Substitutions in a nanobody against SarZ

The target is the HTH-type transcriptional regulator SarZ from Staphylococcus epidermidis.

Target sequence: MYVENSYLSKQLCFLFYVSSKEIIKKYTDYLKEYGLTYTGYIVLMAIEDDEKLNIKKLGERVFLDSGTLTPLLKKLEKKNYVIRTREEQDERNLQISLTERGKDIQNVLSDISQSVFNEFNITQEETQNLVEDLQNFVTKNFDKTVEK

Starting nanobody, numbered sequentially along the chain: QVQLQESGGGLVQPGGSLRLSCAASGFTGRNYVMSWVRQAPGEGREWVSSINAGTGNTYYADSVKGRFTIARDNVKNTLYLLMDSLKSDDTAVYYCARSEKFSFGGAFDYWGQGTQVTVSS

Backbone model:
């Protein structure tokens, strides 16, 4: 199979494209029941317990700009997963935090992640190595907060 | 400071039973997954079992299904692995591991130091 497609099968960018597309597809199937997109899932999982953070910092954490995040956060707020609070002294500084319902759904979303992982034919050792390589790649090339 | 400390390993005969414990301290947050991972001499790490702390859902590798049970005591903040019908293939160092939110099956954030389980006649 890959012998006849050896050019594409060796291309890093194509491998990322296929992996991302197929993984998101698997998540989407599980997330439909909760009315969530993959991006909604990522944003919910990125907010820590009892944390408040502004949109810029959240965007840096999840590699999304505010133009993408603002409408997404409004949807999550309507579902009562997040709260957007304005500091009394700074009306321009909206803070994002989880509701109790948002904290509860994170637990369910963790089970979805396990279910997706269980569909992969991959060992723990292979998973750890792949995570380390991909973390390094993302940090070196896309994380603006690390490089100066 | 966060710590995971395993205990309860030992020598047991085939067909025997053993209970491993993992005491967790210094952690905050309520959305996490606790796991057992084992490593036999000269081999890679093998995921054994996981429990989602929030939902209570449990997951097992095919090699241990029906023989091992993962459980958590919320009051003591202690993770257990109840191992029944032990075989020589279960001989390994057993590690307790924790994932914040969603790093399962291989990408764990915290590890214990391990406890040895030896199954031999």
């Amino acid at each position: 199979m890959y012998v006849e497609n050896s050019y594409l099968s060796k291309q890093l960018c194509f491998l990322f494209y296929v992996s991302s597309k197929e993984i998101i597809k698997k998540y989407t199937d599980y997330l439909k029941e909760y009315g969530l997109t993959y991006t909604g899932y990522i944003v919910l999982m990125a907010i820590e317990d009892d944390e408040k953070l502004n949109i810029k910092k959240l965007g840096e954490r999840v590699f999304l700009d505010s133009g993408t995040l603002t409408p997404l956060l409004k949807k999550l707020e309507k579902k009562n997963y997040v709260i957007r609070t304005r500091e009394e002294q700074d009306e321009r500084n909206l803070q994002i935090s989880l509701t109790e319902r948002g904290k509860d759904i994170q637990n369910v979303l963790s089970d979805i992640s396990q279910s997706v992982f269980n569909e992969f034919n991959i060992t723990q050792e292979e998973t750890q190595n792949l995570v380390e390589d991909l973390q390094n790649f993302v940090t070196k090339n896309f994380d603006k907060t690390v490089e100066k | 400071q966060v710590q995971l400390q395993e205990s309860g390993g030992g020598l047991v005969q085939p067909g025997g039973s053993l209970r491993l414990s993992c005491a967790a301290s210094g952690f905050t947050g309520r959305n996490y997954v606790m796991s057992w991972v084992r490593q036999a001499p000269g081999e890679g790490r093998e995921w054994v079992s996981s429990i989602n702390a929030g939902t209570g859902n449990t997951y097992y590798a095919d090699s241990v299904k029906g023989r091992f049970t993962i459980a958590r005591d919320n009051v003591k903040n202690t993770l257990y692995l109840l191992m029944d019908s032990l075989k020589s293939d279960d001989t390994a160092v057993y590690y307790c591991a924790r994932s914040e939110k969603f790093s399962f099956g291989g990408a764990f954030d915290y590890w214990g130091q391990g406890t040895q389980v030896t199954v031999s006649s």

All structures here are predicted, and the binding outcomes are computed from their interfaces rather than measured.

The first mutant is Phe102Pro, in the nanobody's CDR3, where the phenylalanine rests against target Met45. Predicted affinity is essentially unchanged, so the starting design remains the baseline. Proline still meets Met45 and also reaches target Ser110 and Ser113, while binder Phe104 finds target Phe117. In CDR1, however, Arg30 loses its salt bridges to target Glu100 and Asp104, so gains and losses may cancel.

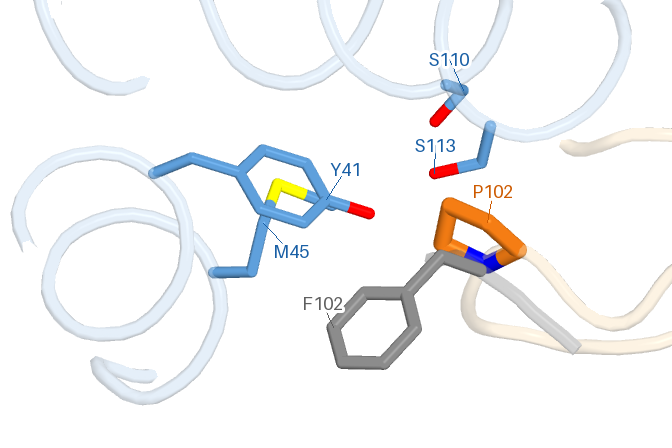
Phe102Pro, with the old side chain in gray, the new one in orange, and target Tyr41, Met45, Ser110 and Ser113 in blue. Each close-up shows one of several predicted models, with close polar atoms joined by dashes; only those that persist from model to model count as bonds in the text.

The next mutant pairs Asn31Lys in CDR1 with Asn57Ser in CDR2. Asn31 lies against target Gln106 and Asn107, and Asn57 hydrogen-bonds to target Asp111. The pair makes no appreciable difference to predicted binding and is not kept. Ser57 preserves the bond to Asp111 with less packing. Lys31 forms a salt bridge with target Asp49, as does binder Arg30, which gives up its original acidic partners. This looks like an exchange of comparable charged contacts.

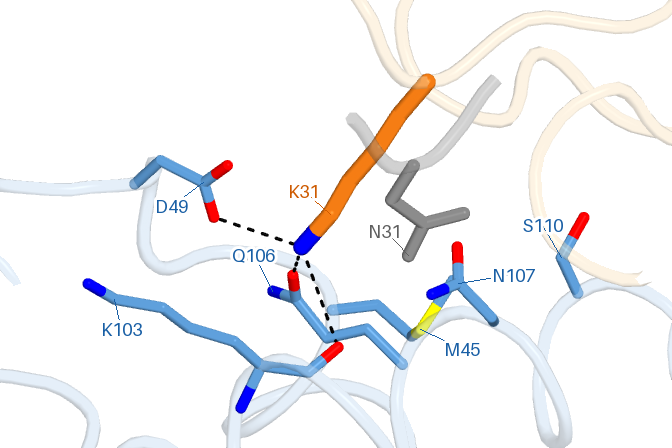
Asn31Lys, shown with target Asp49, Lys103, Gln106 and Asn107.

Phe102Pro is then combined with Ser103Gly. In the baseline, Phe102 touches target Met45 and Ser103 has no consistent partner. Predicted affinity again holds level, and the baseline stands. Both new residues only graze the target helix around Ser110, and binder Lys101 loses its hydrogen bond to the backbone of target Ile47. In this version of the loop, the freedom of a glycine apparently brings no closer fit.

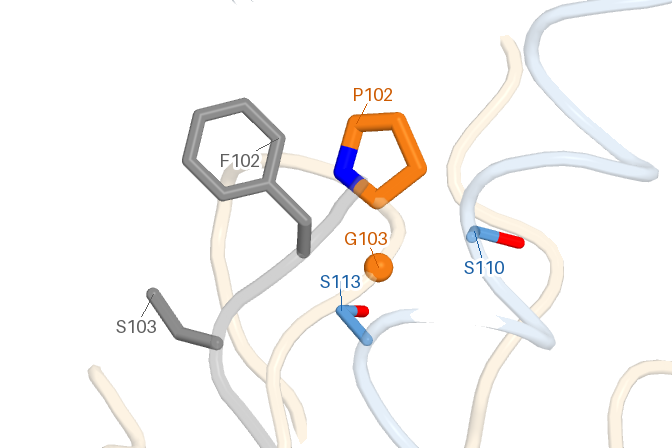
Phe102Pro and Ser103Gly near target Ser110 and Ser113, with the old binder superimposed on the new pose.

Asn31Lys alone replaces the asparagine that hydrogen-bonds to target Gln106. It is predicted neither to boost nor to diminish binding, and is set aside. The lysine keeps that bond and adds one to the backbone of target Lys103, plus a salt bridge to target Asp49. Binder Arg30 once more loses its original salt bridges, which may offset what its neighbour gains.

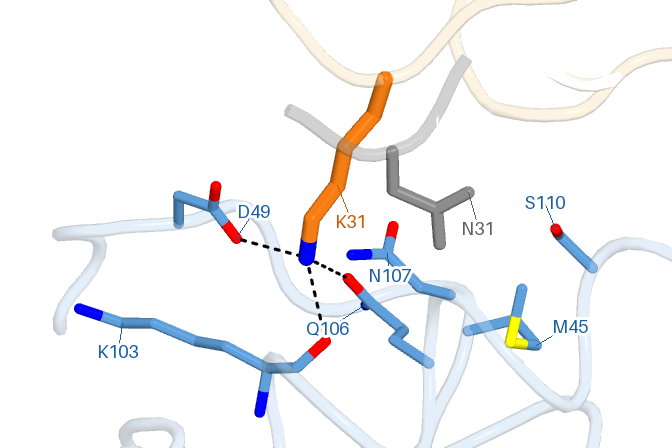
The single substitution Asn31Lys among target Asp49, Lys103, Gln106 and Asn107.

Glu100Ser and Lys101Leu remove two adjacent charges from CDR3. Binder Glu100 has no stable contact with the target, whereas Lys101 forms a salt bridge with target Glu48 and a hydrogen bond to the backbone of target Ile47. Predicted affinity falls, and both are discarded. Ser100 remains unengaged, and Leu101 merely leans on Glu48. Placing a hydrophobic side chain beside a carboxylate that has lost its partner is a plausible cost, though the effects of the two substitutions cannot be separated.

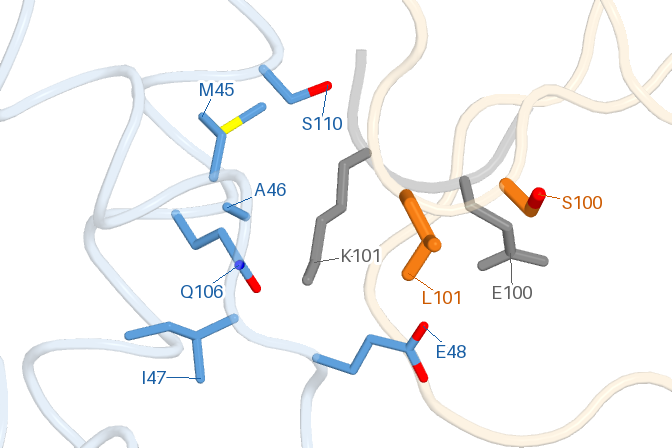
Glu100Ser and Lys101Leu, with the target stretch from Met45 to Glu48.

Another CDR3 mutant joins Lys101Gly to Phe102Pro, replacing the lysine that holds target Ile47 and Glu48 and the ring that sits on target Met45. Predicted affinity rises sharply, and this becomes the baseline. Gly101 makes no lasting contact and Pro102 stays on Met45, so their contacts do not explain the gain. Since proline alone is neutral, the glycine matters, by itself or in combination. A flexible residue beside a rigid one may let the loop take a shape that suits the surface.

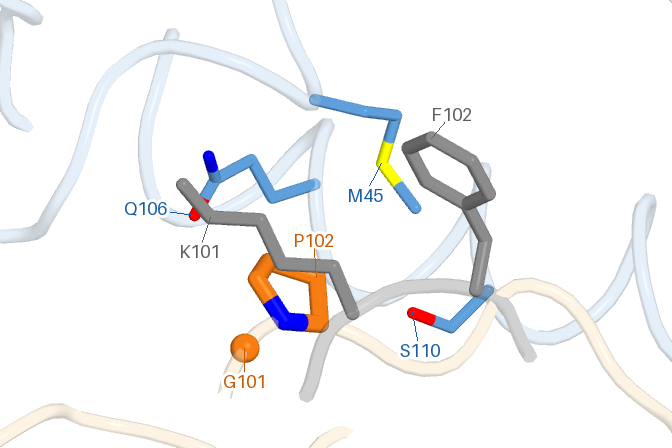
Lys101Gly and Phe102Pro near target Met45, Gln106 and Ser110, with the old binder overlaid on the new pose.

Further along CDR3, Phe108Ser changes a residue that packs against target Gln124 and bonds through its backbone to target Gln128. The substitution is predicted to diminish binding greatly, so phenylalanine stays. Serine hardly reaches either glutamine, and framework Arg45 loses its backbone hydrogen bonds to target Glu125. The large ring probably helps seat this target helix against the nanobody's framework.

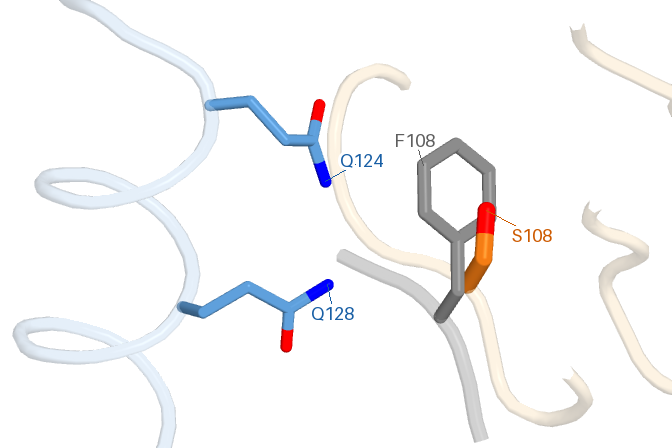
Phe108Ser beside target Gln124 and Gln128.

Phe104Ala removes another CDR3 ring, which in this baseline lies on target Tyr41 and Met45. Predicted binding scarcely moves, and the substitution is not adopted. Alanine settles against target Ser110, Ser113 and Gln114 instead. This part of the loop seems able to find alternative packing, making the ring dispensable.

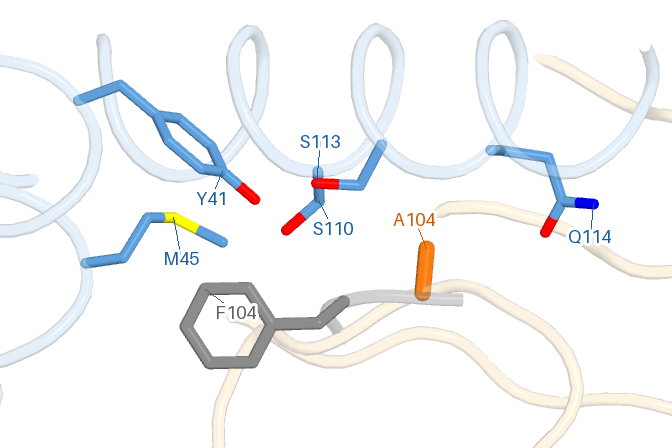
Phe104Ala with target Tyr41, Met45, Ser110, Ser113 and Gln114.

Ala107Gly takes away the CDR3 methyl group that touches target Val131. A steep fall in predicted affinity follows, and alanine is retained. Glycine has no persistent contact, framework Val37 parts from target Gln124, and binder Arg45 loses its backbone bonds to target Glu125. Removing a hydrophobic contact while loosening the backbone may unsettle this whole side of the interface.

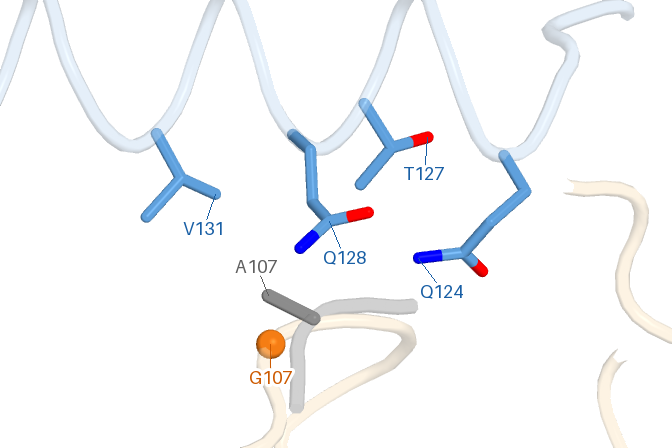
Ala107Gly facing target Gln124, Thr127, Gln128 and Val131.

Tyr59His and Phe104His come together. In CDR2, Tyr59 hydrogen-bonds to target Asp111 and packs against target Gln114, while Phe104 covers target Tyr41 and Met45. The mutant is on a par with the baseline in predicted affinity and goes no further. His59 keeps both of the tyrosine's partners, and His104 bonds to Gln114. New hydrogen bonds from binder Arg30 and Arg45 may make up for packing lost at binder Pro102 and Ala107.

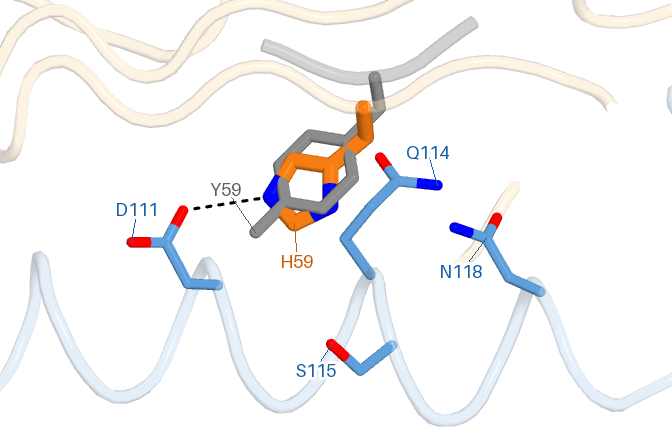
Tyr59His alongside target Asp111, Gln114, Ser115 and Asn118.

Asn52His alters a CDR2 residue that hydrogen-bonds to both target Asp111 and the backbone of target Asn107. It is predicted to diminish binding severely and is dropped. Histidine retains the bond to Asn107 but loses the one to Asp111, and the distant framework contacts with target Gln124 and Glu125 are partly lost. The compact amide probably fits a space where a bulkier ring forces the nanobody to shift.

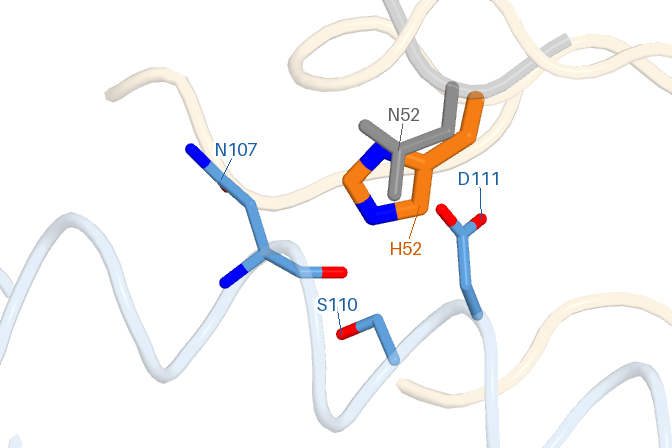
Asn52His against target Asn107, Ser110 and Asp111.

Phe108Thr puts a small, branched side chain in place of the CDR3 ring on target Gln124. Predicted affinity falls a long way, leaving the baseline as it is. The backbone bond to target Gln128 survives, but neither Thr108 nor binder Val37 packs against Gln124. Together with the serine result, this suggests that the position depends on side-chain bulk that a small polar residue cannot supply.

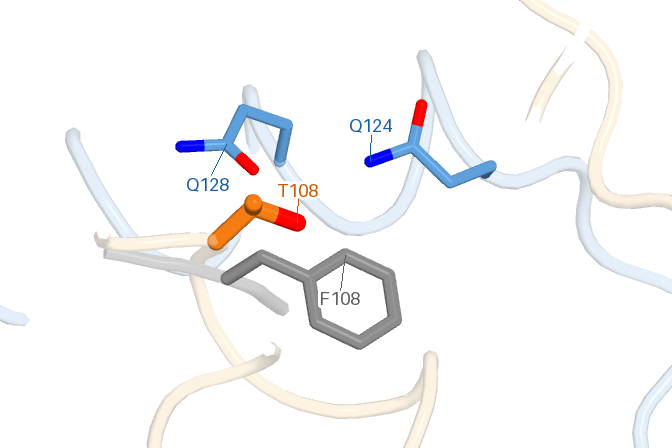
Phe108Thr beside target Gln124 and Gln128.

Back in CDR2, Thr55Asn replaces a threonine that nestles against target Asn107, Val108 and Asp111 and hydrogen-bonds to the aspartate. There is a slight fall in predicted affinity, so threonine stays. Asparagine keeps the hydrogen bond but loses the packing, and binder Asn52 sits less snugly on Asp111. Threonine's branched shape seems to add a modest amount beyond its polar contact.

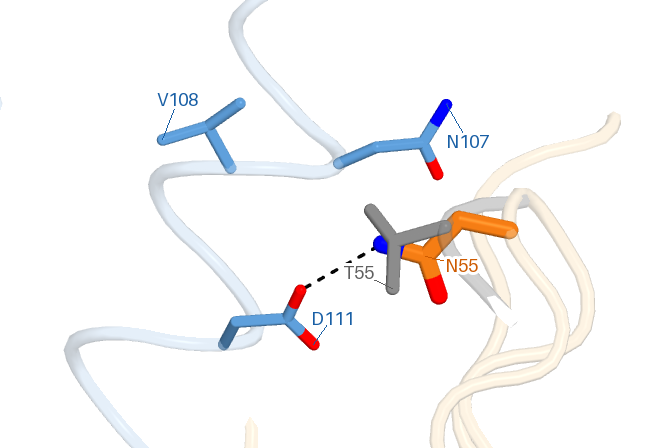
Thr55Asn next to target Asn107, Val108 and Asp111.

Ser103Gly removes a CDR3 side chain that only brushes target Met45, Ser110 and Ser113. It is predicted to boost binding and joins Gly101 and Pro102 in the baseline. The backbone of Gly103 now hydrogen-bonds to Ser110, probably because the loop can approach the helix more closely. The earlier mutant with Pro102 and Gly103, which still has Lys101, shows no gain, so the benefit appears to depend on glycine at 101.

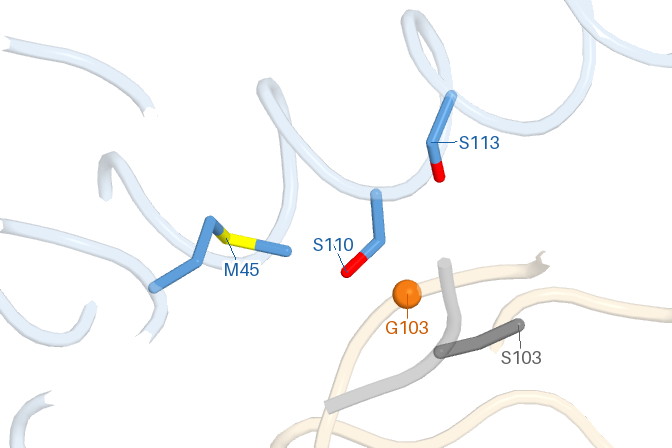
Ser103Gly with target Met45, Ser110 and Ser113.

Gly105Trp and Ala107Tyr bring two large rings into CDR3. Gly105 skims target Phe117 and Thr127, and Ala107 rests on target Gln128 and Val131. Predicted affinity stays about where it is, and neither is carried forward. Trp105 hydrogen-bonds to target Tyr27 and Tyr41 and lies against target Met45 and Ser113, while Tyr107 keeps the alanine's partners. There seems to be room for bulk here, though the contacts leave it unclear why the added interactions bring no net gain.

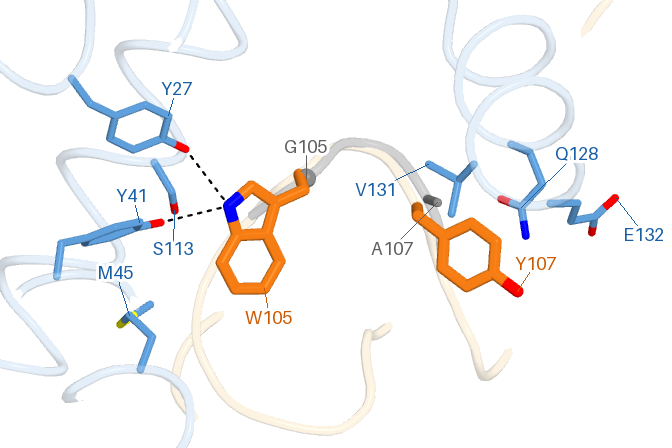
Gly105Trp and Ala107Tyr with target Tyr27, Tyr41, Met45, Ser113, Gln128 and Val131.

Tyr59His is next paired with Phe104Tyr. Tyr59 engages target Asp111 and Gln114, and Phe104 now lies on target Gln114 and Phe117, with a backbone bond to target Ser113. Little changes in predicted binding, and the baseline is kept. Both replacements reproduce these contacts, which suggests that histidine can stand in for tyrosine at 59 and that an extra hydroxyl at 104 is tolerated.

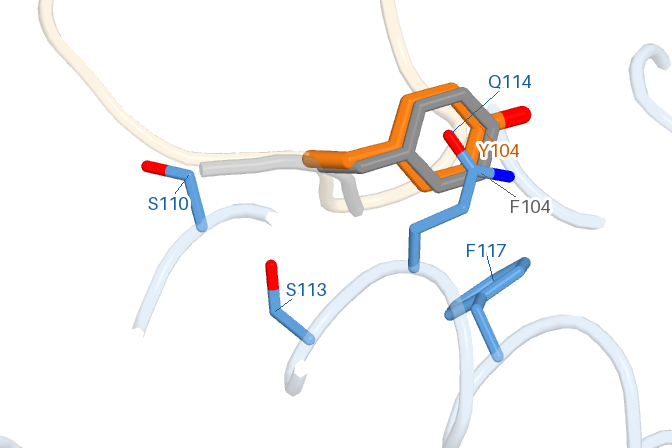
Phe104Tyr near target Ser110, Ser113, Gln114 and Phe117.

Asn31Ile puts a hydrophobic side chain in CDR1, where asparagine currently hydrogen-bonds to target Gln106, Asn107 and the backbone of Lys103. Predicted affinity rises, and Ile31 enters the baseline. The isoleucine itself has no regular contact with the target. Instead, binder Arg30 gains a salt bridge to target Asp49 and takes over the bonds to Asn107 and the Lys103 backbone. The benefit is probably indirect, with residue 31 yielding the site to the arginine.

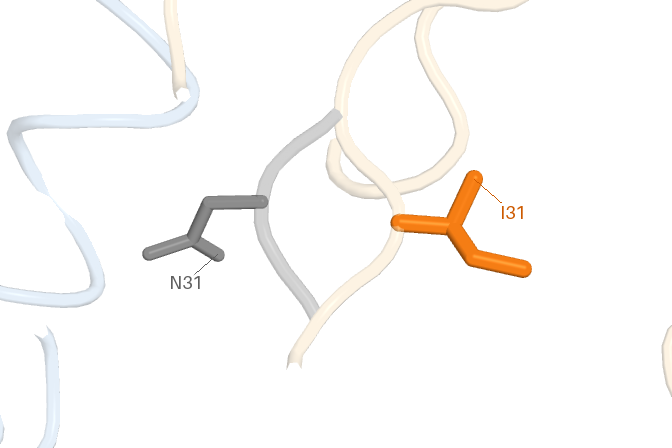
Asn31Ile, with the old binder superimposed on the new pose and no target residue near enough to be drawn.

Ile31Lys with Gly103Phe replaces that unengaged isoleucine and the glycine whose backbone bonds to target Ser110. The pair is predicted to diminish binding and is rejected. Lys31 takes target Asp49 and the Lys103 backbone, both of which binder Arg30 loses. Phe103 packs against target Tyr41, Met45 and Ser113 but forfeits the Ser110 bond. Competition with the arginine, the lost backbone bond or both could be responsible.

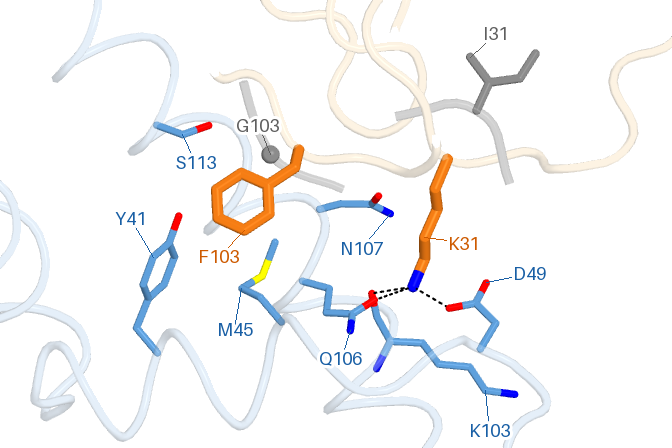
Ile31Lys and Gly103Phe with target Tyr41, Met45, Asp49, Lys103, Gln106 and Ser113.

The best design overall carries Asn31Ile, Lys101Gly, Phe102Pro and Ser103Gly. Its predicted affinity is far above that of the starting nanobody, and its interface is modelled with confidence.

Final sequence: QVQLQESGGGLVQPGGSLRLSCAASGFTGRIYVMSWVRQAPGEGREWVSSINAGTGNTYYADSVKGRFTIARDNVKNTLYLLMDSLKSDDTAVYYCARSEGPGFGGAFDYWGQGTQVTVSS

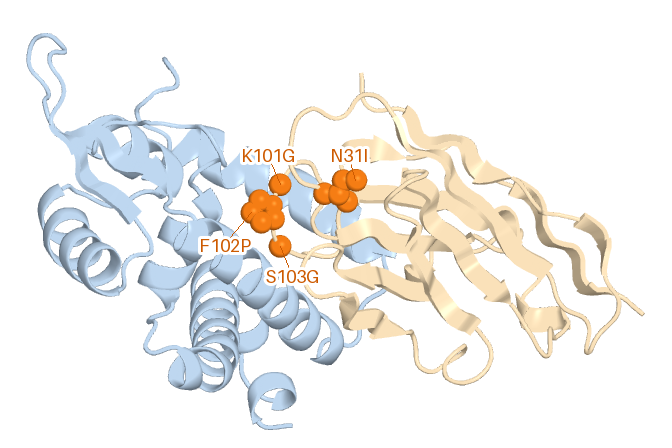
The final complex, with the target in pale blue, the nanobody in pale orange and the side chains that differ from the start as orange spheres.

The predictions favor a binder that holds two SarZ helices. On the first, target Asp111 is surrounded by hydrogen-bond donors from CDR2: Asn52, Thr55, Asn57 and Tyr59. The compact amide at 52 is strongly preferred to histidine, and threonine at 55 mildly preferred to asparagine, while serine at 57 and histidine at 59 are tolerated in the combinations tried. On the second helix, target Gln124, Glu125, Gln128 and Val131 meet the end of CDR3 and framework Val37, Arg45 and Trp111. Here the models favor a large ring at binder position 108 and at least a methyl group at 107.

Elsewhere in CDR3, backbone shape seems to matter more than side-chain size. The favored Gly101, Pro102 and Gly103 put proline on target Met45 and the backbone within bonding reach of target Ser110, while binder positions 104 and 105 appear permissive. In CDR1, the preferred arrangement has Arg30 on target Asp49, Lys103, Gln106 and Asn107, with a neighbour such as Ile31 that leaves those partners free. The predictions argue against small polar residues at binder position 108, glycine at 107, histidine at 52, Ser100 together with Leu101, and Lys31 together with Phe103.